How do you get a small protein to hold on to a surface that is oily and charged at once? That is the problem posed by a DUF302 domain-containing protein from a Gammaproteobacteria bacterium, where a largely helical site mixes phenylalanine rings with acidic, basic and polar side chains. Covering the rings can be rewarding, but pulling the neighboring charges out of water has a cost.

The target sequence is: MLVAACLSACAPARGHVQTPIIHAETRTKTFENVVFDLEFAITQRNFRITGRNDIGRGIRARGVKDFPQAMIIHFCNLTLAQEALELDPLFITHMPCRVAVYDHGERVTVTTTSLPEDSDEPRVNAFSRKLNIMLRRILNFAVQ

The starting design, a 63-residue minibinder, is: MKMTKKQFEEFKKVLQENSGLSNEEQLEFVKEFAENPEEMEEFKKKGDAFLLKKIKELVKKYR

Structure prediction before any mutation:
Amino acid sequence: MLVAACLSACAPARGHVQTPIIHAETRTKTFENVVFDLEFAITQRNFRITGRNDIGRGIRARGVKDFPQAMIIHFCNLTLAQEALELDPLFITHMPCRVAVYDHGERVTVTTTSLPEDSDEPRVNAFSRKLNIMLRRILNFAVQ
Amino acid sequence: MKMTKKQFEEFKKVLQENSGLSNEEQLEFVKEFAENPEEMEEFKKKGDAFLLKKIKELVKKYR
């Protein structure tokens, strides 16, 4: 099972981060405080929270009582969604925006997948860049 | 209108200590308060005293 070819296949070209992550973390705030501040930052920027998946609670309810706190928060702004879909209908694949919060014990992380900025369409890339800036600001607010 | 981080932390502290509301209720109140320019101006002028007054009114409404 341990093969050199497997290691090469697991490290795709570094110049194109195939799963680019916007990441922020804190070592001083609790999971609950991070989630509260995150949801405020989301709503202050005119997104509507559309759902929460409490992954950690679900896993603990299945009998894994020690599983860490883990939550995915889903949110949307329909004006931004309309703009995205008019530029490229395949933006629907990235919707709704979602942010994951995970309690590692010594720190809490807040992460999301960034929108790709490297398509052939400059207007699509400009929109992605705008939204990624908003996402970075939301995540940073939550951990500060 | 966006609160600064400092304004948000003060607002959150007073709200959490004085309201007994769920997190979702607190978030809705903070959002509505922040979107009201008259209340934000009063908060800037009067500080915690104004905010505490508004929270007590809110708590009476829910209780």
């Amino acid at each position: 099972m341990l093969v050199a070819a497997c290691l090469s296949a697991c490290a795709p070209a570094r110049g194109h981060v195939q799963t680019p992550i916007i990441h922020a973390e804190t070592r001083t705030k609790t999971f609950e405080n991070v989630v509260f501040d995150l949801e405020f930052a989301i709503t202050q920027r005119n997104f509507r929270i559309t759902g929460r998946n409490d992954i950690g609670r679900g896993i603990r309810a299945r009998g894994v009582k020690d599983f860490p706190q883990a939550m995915i928060i889903h949110f949307c702004n329909l004006t931004l969604a309309q703009e995205a879909l008019e530029l490229d209908p395949l933006f629907i694949t990235h919707m709704p925006c979602r942010v994951a919060v995970y309690d590692h014990g010594e720190r809490v992380t807040v992460t999301t997948t960034s929108l790709p900025e490297d398509s052939d369409e400059p207007r699509v890339n400009a929109f992605s860049r705008k939204l990624n800036i908003m996402l970075r600001r939301i995540l940073n607010f939550a951990v500060q | 209108m966006k609160m600064t981080k400092k304004q948000f932390e003060e607002f959150k502290k007073v709200l959490q200590e004085n309201s007994g509301l769920s997190n979702e209720e607190q978030l809705e109140f903070v959002k509505e308060f922040a979107e009201n320019p008259e209340e934000m101006e009063e908060f800037k002028k009067k500080g915690d005293a104004f905010l505490l007054k508004k929270i007590k009114e809110l708590v009476k409404k829910y209780r």

Structures and outcomes here are all computed, so each verdict on binding is a prediction from a modeled interface rather than a measurement. Every trial is compared with the parent sequence, the best design up to that point. The first parent is the starting design, which the modeling cannot place reliably on the target.

Does E9L/K12E weaken or strengthen the binder's association with the target? It is predicted to weaken it. These replacements in the binder's first helix trade an acid for a hydrophobic side chain and reverse a positive charge. Neither version docks convincingly, so contacts cannot explain the result, and both replacements are dropped.

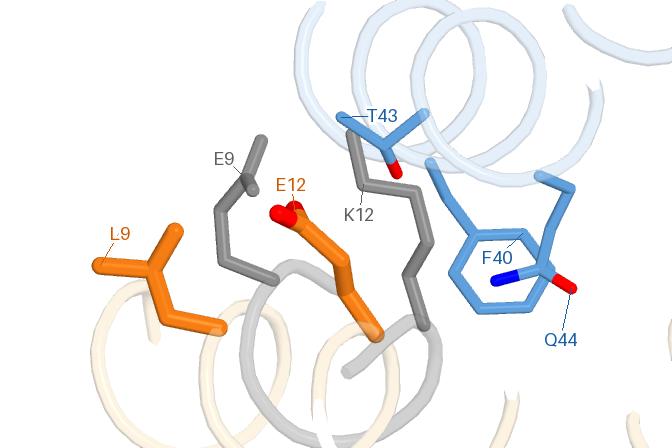
E9L/K12E near target Phe40, Thr43 and Gln44, with the old binder laid onto the new pose, old side chains in gray, new ones in orange and target residues in blue. Only one of the repeated predictions is pictured each time, with dashes for its possible hydrogen bonds; only those that persist from model to model count as bonds in the text.

Does the K12F variant gain or lose affinity? It loses predicted affinity. An aromatic ring might seem a natural match for this site, but the binder's position remains uncertain with either residue. Lys12 stays.

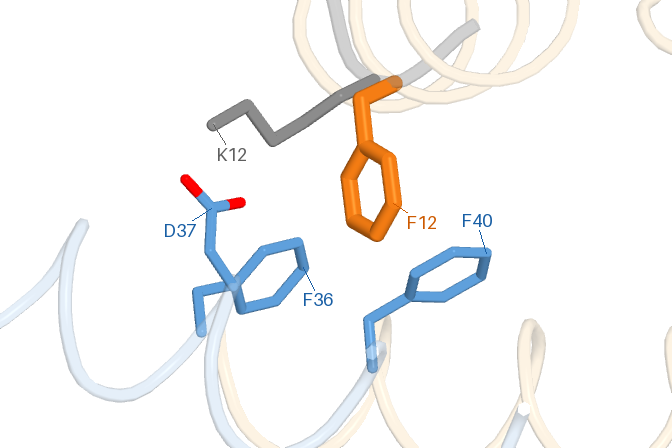
K12F with target Phe36, Asp37 and Phe40.

Would you expect K2R to destabilize the complex? No, the complex is likely stabilized. The binder now has a credible pose, with Arg2, in its opening loop, lying against target Gln44 and Arg45. That puts two positive charges close together, but arginine's flat tip may offer enough contact surface to compensate. This variant becomes the parent sequence.

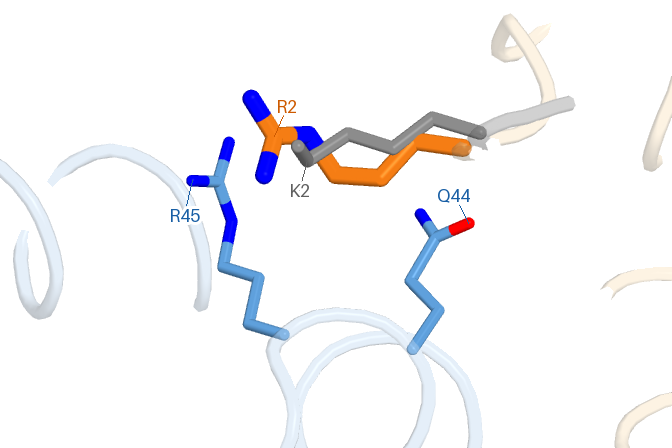
K2R with target Gln44 and Arg45.

Would V30M/R63K disrupt binding? No, it enhances predicted binding. In the binder's second helix, Val30 touches only target Phe40, while the longer, flexible Met30 reaches Phe36 as well. Binder Asn23 loses its contact with that same Phe36, and position 63 stays off the interface. Bridging two rings is a plausible source of the gain, though the replacements are not tested apart. Both carry forward.

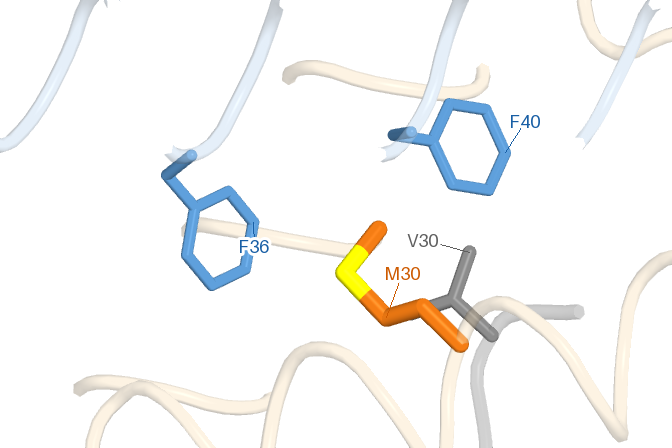
V30M with target Phe36 and Phe40.

Does M30Y weaken or strengthen the association? It weakens the modeled association sharply. The binder no longer has a dependable pose. Valine and methionine both fit against the target here, which suggests that tyrosine's rigid ring and hydroxyl are too bulky or too polar for the space. The parent keeps Met30.

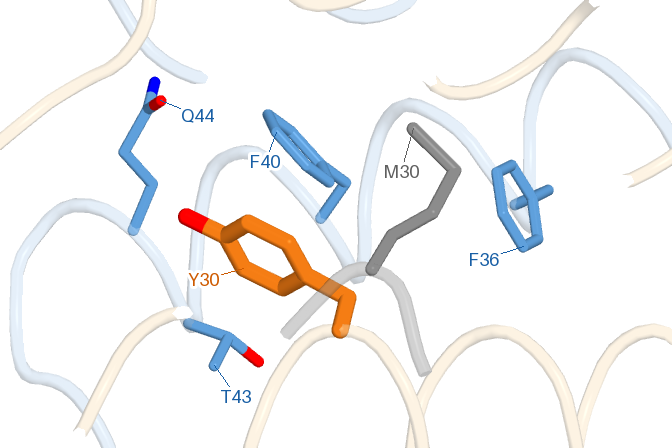
M30Y with target Phe36, Phe40, Thr43 and Gln44.

Does L27E gain or lose affinity? It loses a great deal of predicted affinity. Leu27, in the binder's second helix, nestles against target Phe36, Glu39 and Phe40, and with glutamate there the docking becomes uncertain. The likely trouble is a negative charge pressed between oily rings and another acid. Leu27 stays.

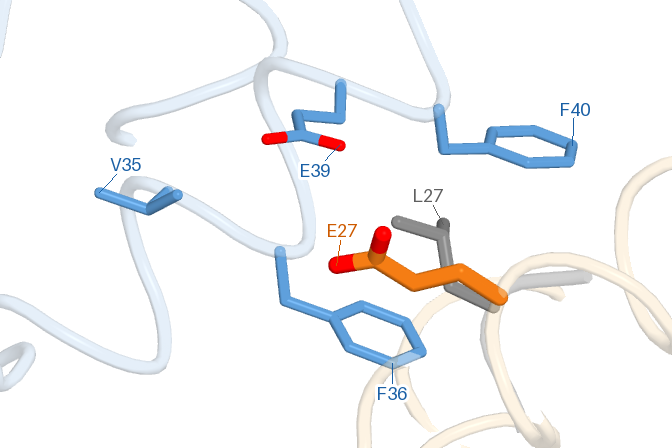
L27E laid onto the earlier design's pose, with target Val35, Phe36, Glu39 and Phe40.

Would you expect M3H to destabilize the complex? Yes, the complex is likely destabilized. The binder's Met3 touches target Phe40 and makes a backbone hydrogen bond to Gln44. His3 keeps the ring contact but loses the bond, and neighboring Arg2 comes away from target Gln44 and Arg45. Histidine seems to seat the whole opening loop less well, so it is not kept.

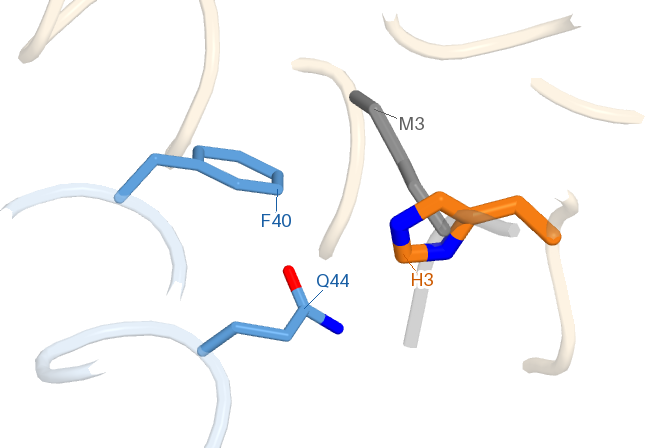
M3H with target Phe40 and Gln44.

Would R2Y/D48T disrupt binding? No, predicted binding improves. The binder's Tyr2 covers target Gln44 and Arg45 as arginine did, but without the like-charge pairing, and binder Ala34 picks up a contact with Gln44. Position 48, in the fourth helix, has no lasting contact either way. Relief of repulsion is a reasonable guess, though D48T may contribute. Both join the parent sequence.

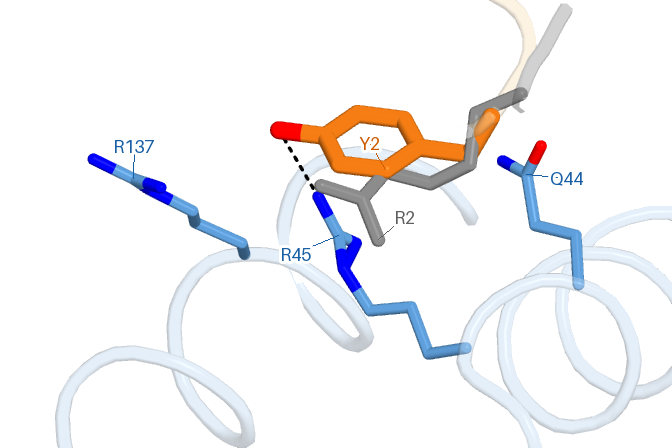
R2Y with target Gln44, Arg45 and Arg137.

Does F8H/E9I weaken or strengthen the association? It is predicted to weaken it greatly. Phe8, in the binder's first helix, meets target Phe36, Asp37, Phe40 and Phe141, while the smaller, more polar histidine misses Phe36. Ile9 removes the binder acid that sat near target Asp37 but makes no lasting contact of its own. Poorer aromatic packing may outweigh any relief there. Neither replacement is kept.

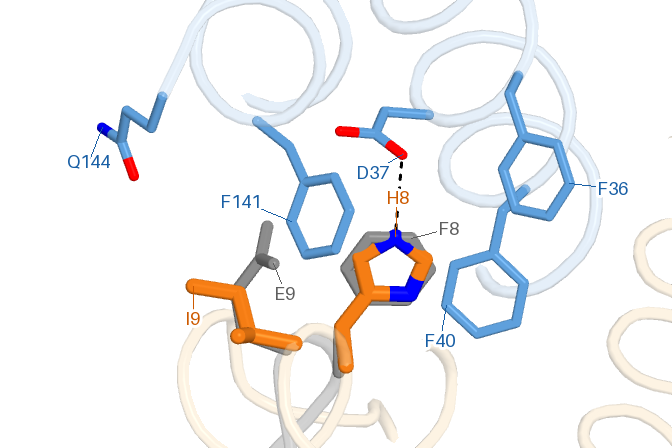
F8H/E9I with target Phe36, Asp37, Phe40, Phe141 and Gln144.

Does L27V/A34H gain or lose affinity? Predicted affinity falls steeply. Valine shortens the reach of binder position 27, while histidine adds bulk where the binder's little Ala34 sits against target Phe40 and Gln44. A gap, crowding or both could explain why this variant has no trustworthy placement. The parent is unchanged.

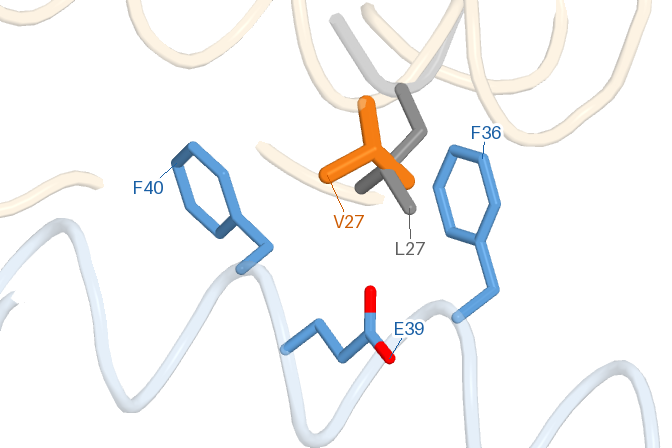
L27V with target Phe36, Glu39 and Phe40.

Would you expect M30F/K31Y to destabilize the complex? Yes, the modeled complex is severely destabilized. No reliable pose survives. The binder again gets a ring at position 30, this time without a hydroxyl, and gives up Lys31, which forms a salt bridge with target Glu39 and touches Thr43, though it also lies near positive Arg52. Excess bulk would fit the M30Y result, but the missing lysine could matter too. Both replacements are discarded.

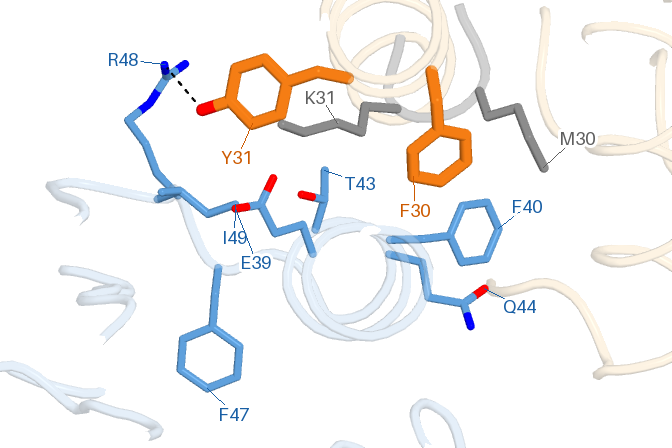
M30F/K31Y with target residues including Glu39, Phe40, Thr43 and Gln44.

Would Q7E disrupt binding? No, it enhances predicted binding. Position 7, in the binder's first helix, has no persistent contact with the target as either residue, and binder Ala34 actually loses touch with target Gln44. The contacts do not explain this gain. Glu7 enters the parent sequence.

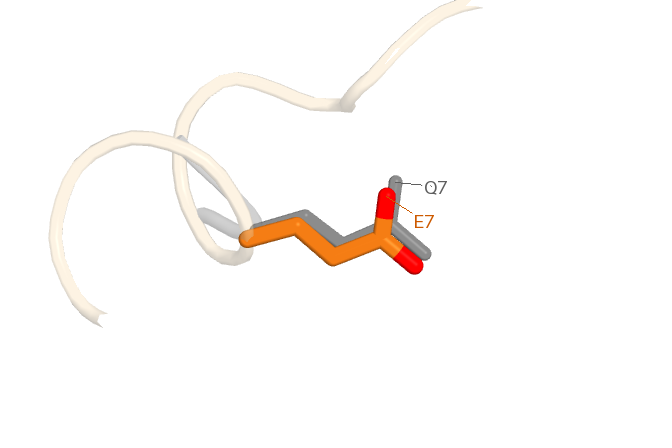
Q7E, with no target residue close enough to be drawn.

Does L27A/K63Q weaken or strengthen the association? It weakens the predicted association by a wide margin. The binder's Ala27 retains only target Phe36, giving up Glu39 and Phe40. Binder Gln26 also slips off Phe36 and Lys31 lies less snugly against Glu39, although Ala34 regains Gln44. With position 63 still away from the interface, the missing leucine is the likelier cause. The parent stands.

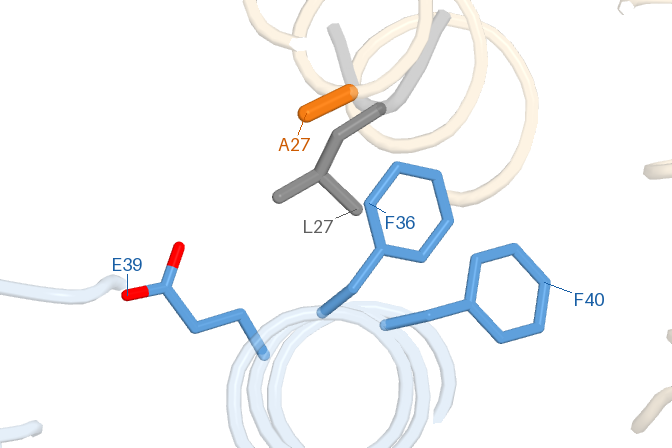
L27A with target Phe36, Glu39 and Phe40.

Does K5P/E35D gain or lose affinity? It suffers a large predicted loss. Lys5, in the binder's first helix, sits near positive target Lys29 but forms a salt bridge with Asp37 and hydrogen bonds to the backbone of Phe141 and Gln144. Proline still touches those last two residues but makes none of the bonds.

In the second helix, the shorter Asp35 no longer reaches target Thr43. Binder Leu27 and Lys31 both leave target Glu39, breaking another salt bridge, while binder Asn23 returns to Phe36. Either replacement could be responsible, and neither is kept.

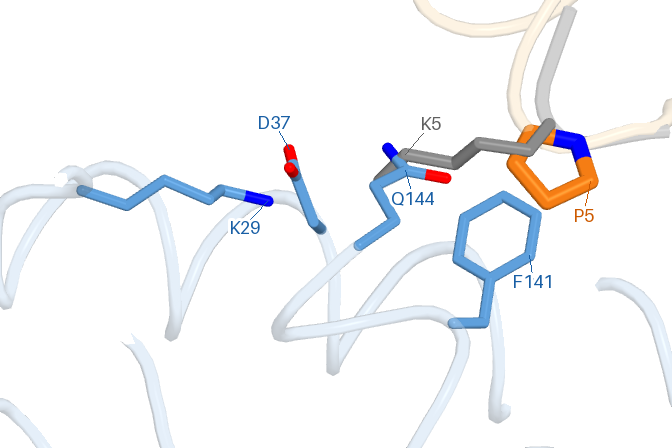
K5P with target Lys29, Asp37, Phe141 and Gln144.

Would you expect Y2K/L27A to destabilize the complex? Yes, it is likely destabilized, and badly. The binder's Lys2 still rests against target Gln44 and Arg45, and Ala34 regains Gln44, but Ala27 again loses Glu39 and Phe40. That recurring loss points toward the leucine, though the lysine may share the blame. The parent is retained.

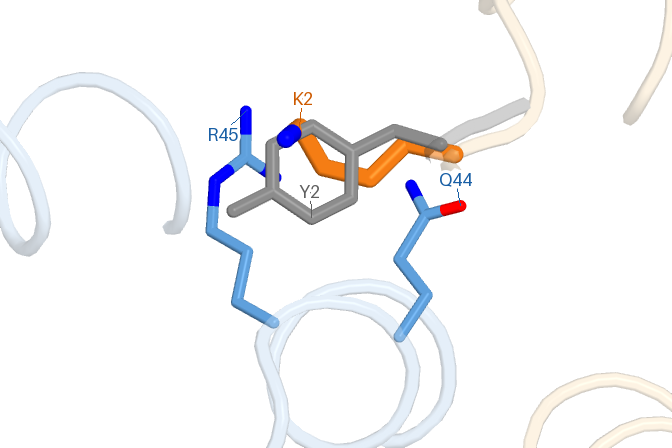
Y2K with target Gln44 and Arg45.

Would F8D disrupt binding? Yes, predicted binding is heavily disrupted. The variant cannot be docked with any certainty. Aspartate removes the binder ring that touches three target phenylalanines and would put a negative charge beside target Asp37. As with histidine, the inference is that this spot needs a large nonpolar side chain. Phe8 stays.

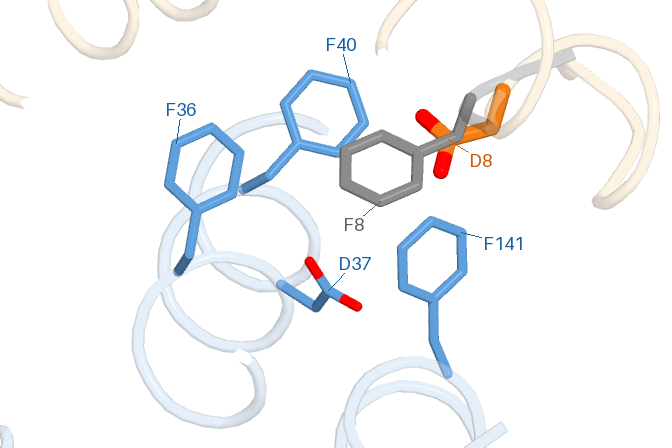
F8D laid onto the earlier design's pose, with target Phe36, Asp37, Phe40 and Phe141.

The best design overall is the one that emerges from the Q7E trial, carrying K2Y/Q7E/V30M/D48T/R63K relative to the start. It is predicted to bind far better than the starting design, with a confidently modeled interface.

Its sequence is: MYMTKKEFEEFKKVLQENSGLSNEEQLEFMKEFAENPEEMEEFKKKGTAFLLKKIKELVKKYK

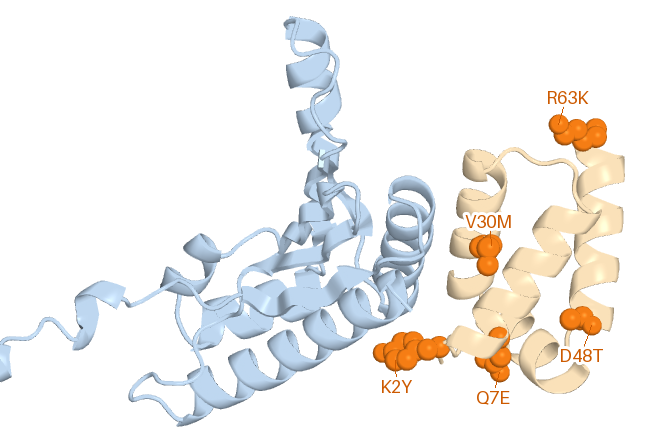
The whole final complex, with the target in pale blue, the binder in pale orange and side chains that differ from the start as orange spheres.

So what does this target want? Above all, the predictions favor well-fitted hydrophobic cover for its Phe36, Phe40 and Phe141. On the binder, that means a large nonpolar ring at position 8, a full-length leucine at 27 and a flexible methionine at 30, with Met3 and a small Ala34 also meeting target Phe40.

Around that core, the favored design pairs binder lysines with target acids: Lys5 and Lys12 with Asp37, and Lys31 with Glu39. Binder Lys5 also bonds to the target backbone, Glu35 reaches target Thr43, and Tyr2 offers a flat, uncharged face to target Gln44 and Arg45. Most of these rim positions change only in pairs, so their individual worth is less certain. Binder Glu7 is favored for reasons the contacts do not reveal.

The predictions argue against acids at binder positions 8 and 27, shorter side chains at 27, aromatic rings at 30, histidine at 3 and replacements that give up the salt bridges. They favor hydrophobic side chains of the right size and shape over the target's rings, with positive charges at the edge to meet its acids.